# A helical minibinder against NADH-quinone oxidoreductase subunit C

The target was bacterial NADH-quinone oxidoreductase subunit C: MDGQAILLRLTSTFGPGIVETHDHHGDPTAVVERSAILEAFRFCRDDPDLRFNVLMDLTAVDYLKYPEREFGPRFEVVYHLYSLPHNHRLRLKVRVEEDDARAPSAVGLWPIANWFEREVWDMFGIRFDGHPDLRRLLMYEEFQGHPLRKDYPVTKRQPLIGPNN

The starting binder had 78 residues: SAKEEVRRLFRRFLRRFFRWKALQAAGEDTTEARREVKRAAKELIAAVERHGIDAPEYYEMAKEFEEDVNEEERRRRQ

The target's site combined a hydrophobic helical patch (Pro111, Ile112, Trp115 and Phe116) with acidic Asp57 and Glu119 and basic Arg118 and Arg135. Met56 on a strand and Leu137 and Leu138 on a loop offered more nonpolar surface. The binder faced this site with helices 1 and 3. All structures and binding changes described here were computed predictions, not measurements.

## Helices 1 and 3 across the site

Where trial 1 put isoleucine in place of Arg15 on helix 1, the binder's predicted affinity was preserved. Like arginine, isoleucine lay against target Met56. It also reached target Phe116, but binder Leu14 lost that contact, so the exchange may have evened out. The starting sequence remained the working design.

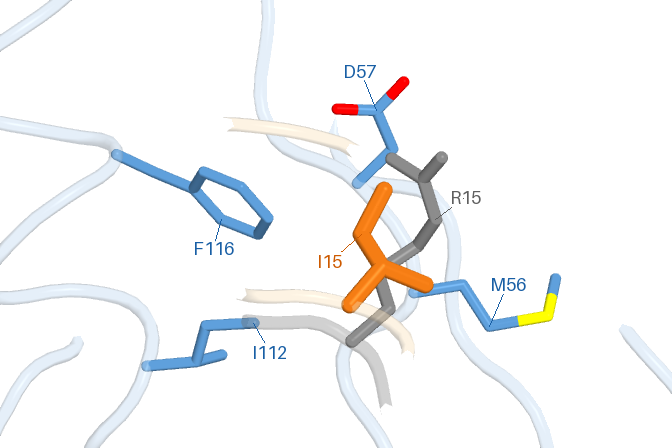
Isoleucine (orange) in place of binder Arg15 (gray), with target Met56, Asp57, Ile112 and Phe116 (blue). In every panel, a dashed line is a polar contact in that particular model; the description keeps to bonds found in a majority of the models.

In trial 2, the sequence containing phenylalanine in place of Glu57 on helix 3 was predicted to bind more loosely. Glutamate had formed salt bridges with target Arg118 and Arg135, which an uncharged ring cannot do. Their loss was a plausible cause, although the variant could not be placed reliably. Glu57 stayed.

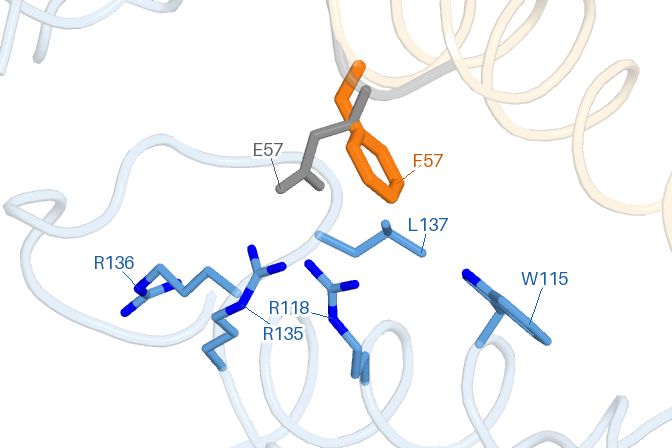
Phenylalanine in place of binder Glu57, laid onto the earlier pose, with target Arg118 and Arg135.

Trial 3 put isoleucine in place of Arg19 on helix 1, and the variant's modelled engagement with the target likely intensified. Arginine had only grazed target Tyr82 and Leu84, whereas isoleucine settled against target Met56. This hydrophobic pairing apparently outweighed a lost contact between binder Leu14 and target Phe116. The variant became the working design.

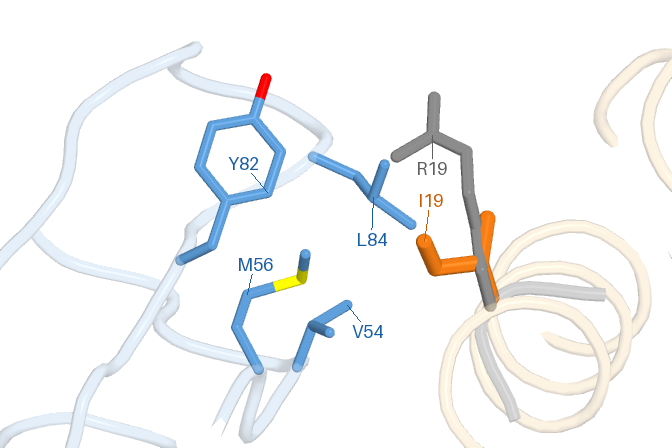
Isoleucine in place of binder Arg19, with target Met56, Tyr82 and Leu84.

After trial 4 put isoleucine in place of Leu14, glutamine in place of Arg15 and asparagine in place of loop residue Asp54, the predicted affinity was higher. Position 14 kept target Ile112 and traded Trp115 for Phe116. Gln15 replaced packing against target Met56 with a hydrogen bond to its backbone. Asn54 had less contact with target Asn165, and binder Lys3 gained target Met139. No edit could be credited alone, and all three were carried forward.

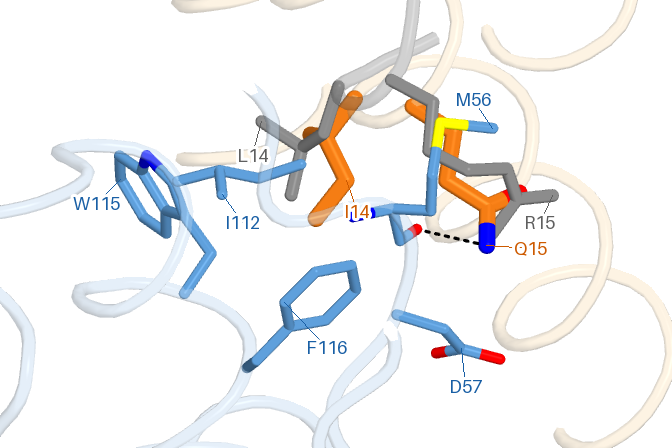
Isoleucine and glutamine in place of binder Leu14 and Arg15, with target Met56, Ile112, Trp115 and Phe116.

When trial 5 put methionine in place of Phe18 and leucine in place of both Glu57 and Tyr58, computed binding went down sharply. Phe18 had covered target Pro111, Ile112 and Trp115, Glu57 had paired with the two target arginines, and Tyr58 had rested on target Leu137 and Leu138. No dependable pose emerged to show which contacts suffered, and the edits were dropped.

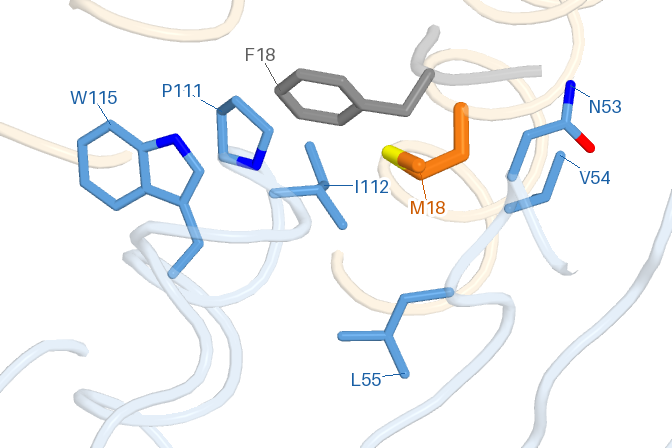
Methionine in place of binder Phe18, with target Pro111, Ile112 and Trp115.

## Around target Trp115 and Asp57

Where trial 6 put tryptophan in place of Phe65 on helix 3, the binder's predicted affinity climbed. Phe65 had touched target Trp115 at the start but had no stable contact in the working design. Tryptophan reached Trp115, probably because its larger ring system spanned the gap, and it was kept.

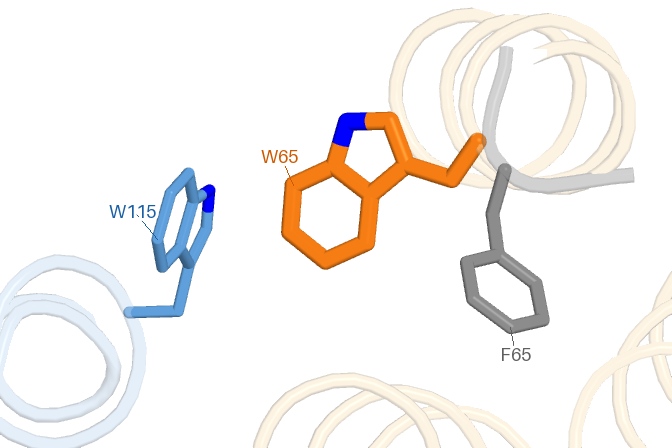
Tryptophan in place of binder Phe65, with target Trp115.

In trial 7, the sequence containing lysine in place of Arg11, aspartate in place of Glu57 and threonine in place of Tyr58 was expected to bind more loosely. On helix 1, Lys11 kept the salt bridge to target Asp57 and the packing on Phe116 but lost Glu119. Arginine's broad charged group may be better at bridging two acids. The binder's new aspartate retained both salt bridges, while the small, polar Thr58 only brushed target Leu137 and Leu138. The causes could not be separated, and the working design stood.

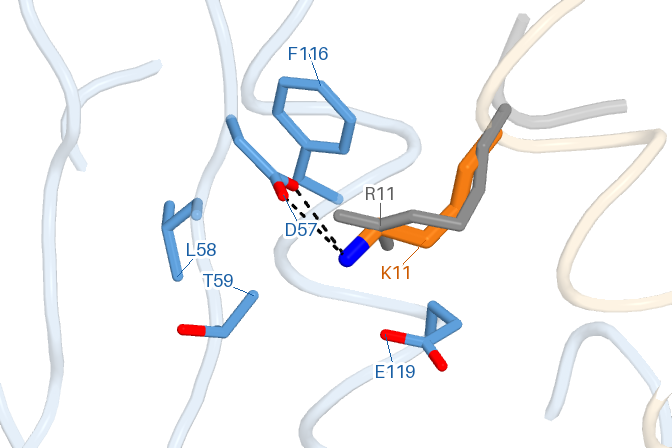
Lysine in place of binder Arg11, with target Asp57, Phe116 and Glu119.

Trial 8 put arginine in place of Gln15, aspartate in place of Asn54 and valine in place of Tyr58, and modelled engagement likely intensified. The restored Arg15 lay along target Met56 and now formed a salt bridge with target Asp57, using both its nonpolar stem and its charged tip. Asp54 only skimmed the target, and Val58 held target Leu137 but released Leu138. Binder Arg11 also gained a hydrogen bond to the backbone of target Leu58. The three edits shared the credit and entered the working design.

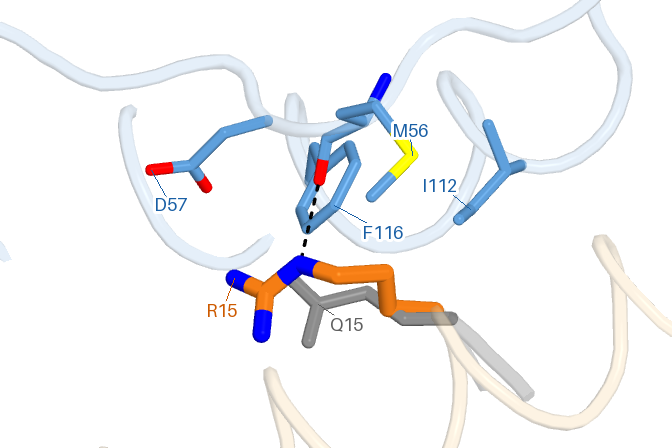
Arginine in place of binder Gln15, with target Met56 and Asp57.

After trial 9 put valine in place of Trp65, the predicted affinity was lower. Valine made no lasting contact with target Trp115, and although binder Ile14 picked up that residue, this did not compensate. As with phenylalanine, insufficient reach seemed the likely explanation. Trp65 stayed.

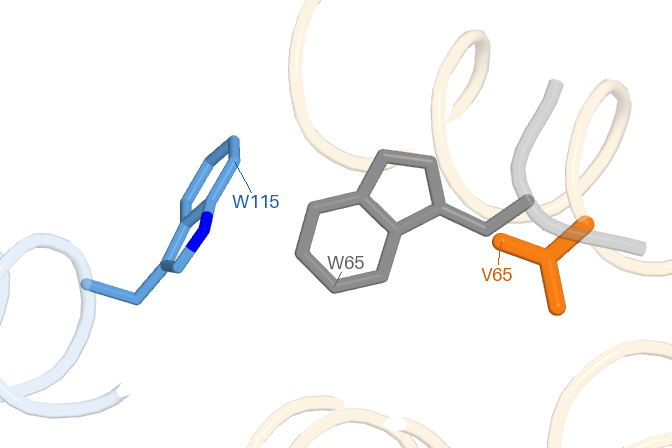
Valine in place of binder Trp65, with target Trp115.

## Along helix 1 and its neighbours

When trial 10 put tyrosine in place of Arg7, phenylalanine in place of Leu23 and methionine in place of Val58, computed binding stayed about flat. Arg7 had formed a salt bridge with target Glu119 and touched Met123, Leu138 and Leu148. Tyrosine kept only Leu138, adding a hydrogen bond to its backbone that may have offset the losses. Phe23 and Met58 preserved the contacts with target Leu84 and Leu137, respectively. Binder Lys3 lost target Met139, and Arg11 lost its hydrogen bond to the target backbone. The edits were not kept.

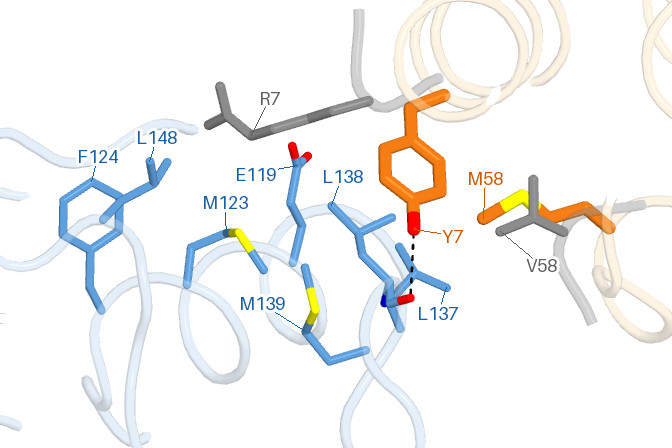
Tyrosine and methionine in place of binder Arg7 and Val58, with target Glu119, Leu137 and Leu138.

In trial 11, the sequence containing tryptophan in place of Phe18 was predicted to bind more loosely. The larger ring still met target Pro111 and Ile112 but lost Trp115, suggesting a poorer fit to the patch. A new contact between binder Phe10 and target Glu119 did not make up the difference, and Phe18 stayed.

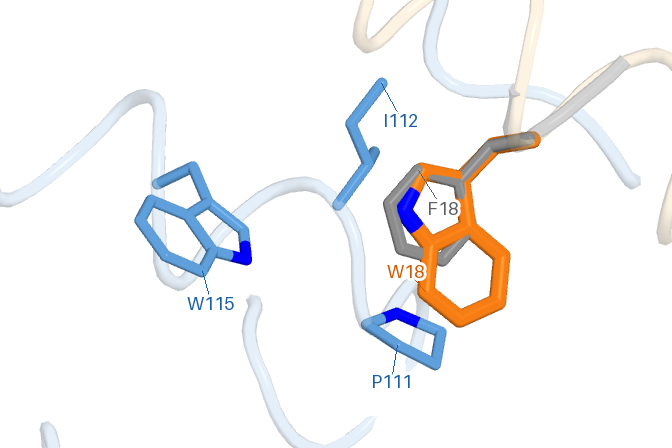
Tryptophan in place of binder Phe18, with target Pro111, Ile112 and Trp115.

Trial 12 put arginine in place of Ile14, and the variant's modelled engagement likely faded, by a wide margin. Isoleucine had nestled against target Ile112 and Phe116. The variant had no trustworthy pose, but burying a charge among those nonpolar side chains would presumably be costly. Ile14 was retained.

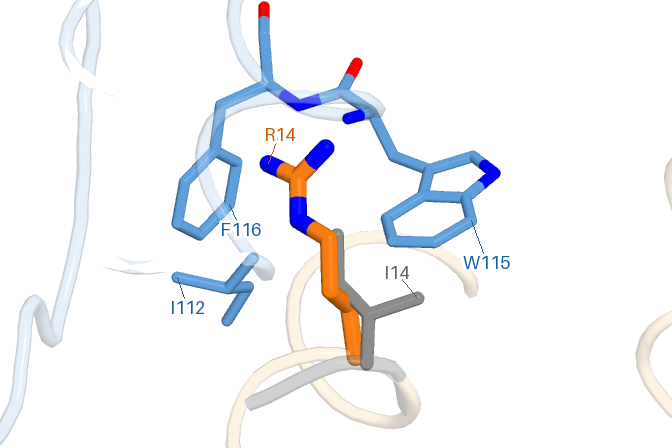
Arginine in place of binder Ile14, laid onto the earlier pose, with target Ile112, Trp115 and Phe116.

After trial 13 put isoleucine in place of Phe18, phenylalanine in place of loop residue Ala55 and leucine in place of Trp65, the predicted affinity was far lower. The edits removed two aromatic partners of target Trp115 and added bulk where alanine had grazed target Leu138. Any of them might have contributed, but the binding geometry was too uncertain to tell. None was carried forward.

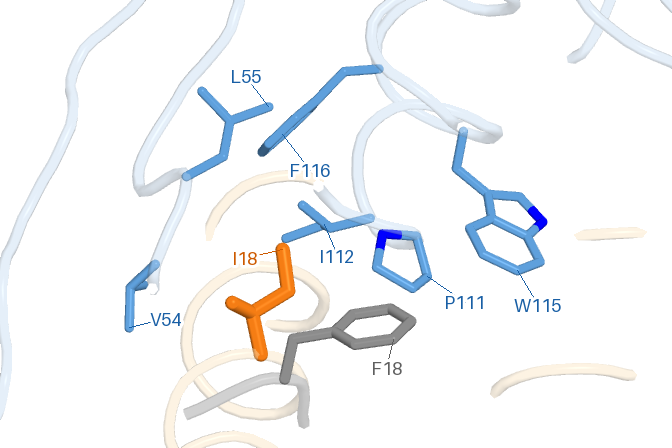
Isoleucine in place of binder Phe18, laid onto the earlier pose, with target Pro111, Ile112 and Trp115.

## Around target Glu119 and Leu138

When trial 14 put histidine in place of Arg7 and tyrosine in place of both Glu57 and Met61, computed binding went down steeply. His7 touched target Glu119 and Leu138, but a hydrogen bond replaced the salt bridge, and Met123 and Leu148 were lost. Tyr57 gave up both salt bridges to lie on target Leu137 and Leu138. On helix 3, Tyr61 kept target Trp115 and added a hydrogen bond to Arg118. Binder Lys3, Phe10 and Arg11 also shed contacts, while Ile14 gained target Trp115. The missing charge pairs plausibly contributed, and the variant was set aside.

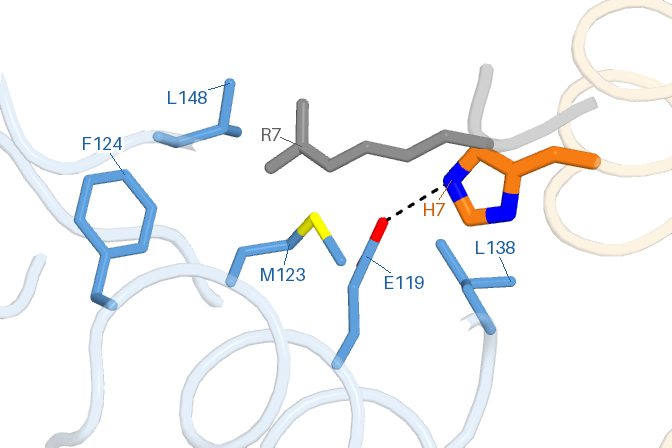
Histidine in place of binder Arg7, with target Glu119, Met123, Leu138 and Leu148.

Where trial 15 put valine in place of Arg7, the binder's predicted affinity slipped. Valine touched only target Leu138, giving up the Glu119 salt bridge along with Met123 and Leu148. Unlike tyrosine in trial 10, it offered no hydrogen bond in return, which might explain the difference. Arg7 stayed.

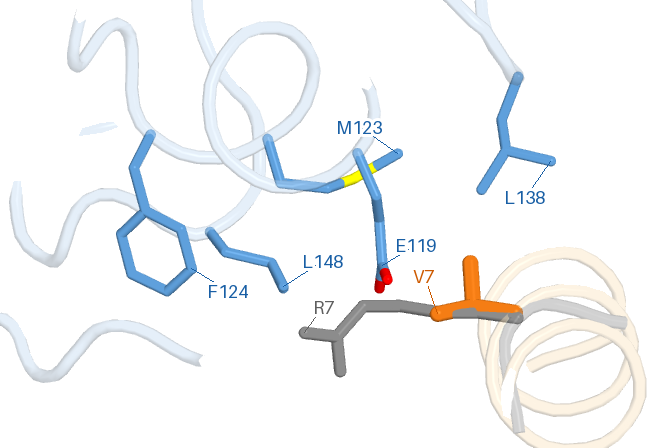
Valine in place of binder Arg7, with target Glu119, Met123, Leu138 and Leu148.

In trial 16, the sequence containing isoleucine in place of Ala55 was predicted to bind far more loosely. Isoleucine made fuller contact with target Leu138 than alanine had, so the contacts did not explain the decline. Crowding or strain in the binder's loop was one possibility. The edit was dropped.

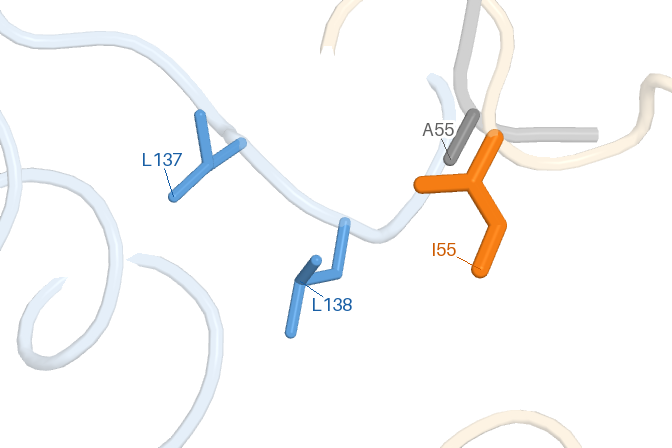
Isoleucine in place of binder Ala55, with target Leu137 and Leu138.

## The whole interface

The best design overall was the working design from trial 8: SAKEEVRRLFRRFIRRFFIWKALQAAGEDTTEARREVKRAAKELIAAVERHGIDAPEVYEMAKEWEEDVNEEERRRRQ

It differed from the start at Ile14, Ile19, Val58 and Trp65, and was predicted to bind far better, with a confidently modelled interface.

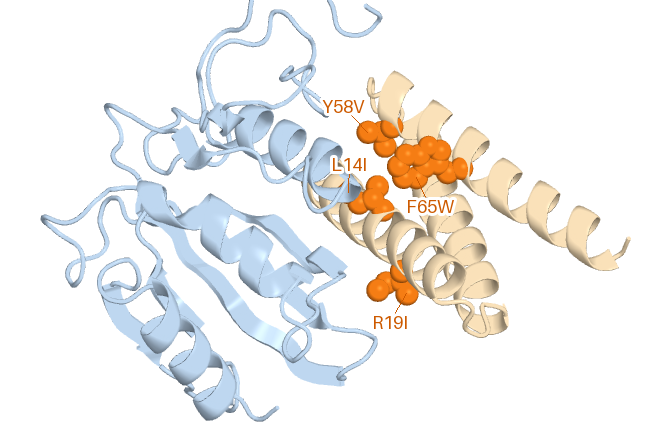
The final complex, with the target pale blue, the binder pale orange and side chains that differ from the start as orange spheres.

The predictions favored a hydrophobic centre with closely matched shapes. Binder Ile14 and Phe18 covered the target's helical patch, Ile19 met target Met56, and the large Trp65 joined Phe10 and Met61 around target Trp115. Nonpolar Leu23 and Val58 met target Leu84 and Leu137 and appeared more tolerant of substitution.

Around that centre, the predictions favored complementary charges: binder Arg7, Arg11 and Arg15 facing target Glu119 and Asp57, and an acid at binder position 57 facing target Arg118 and Arg135. They disfavored arginine at binder position 14, tryptophan at 18, valine at 7 or 65, loss of the acid at 57, and added bulk at Ala55.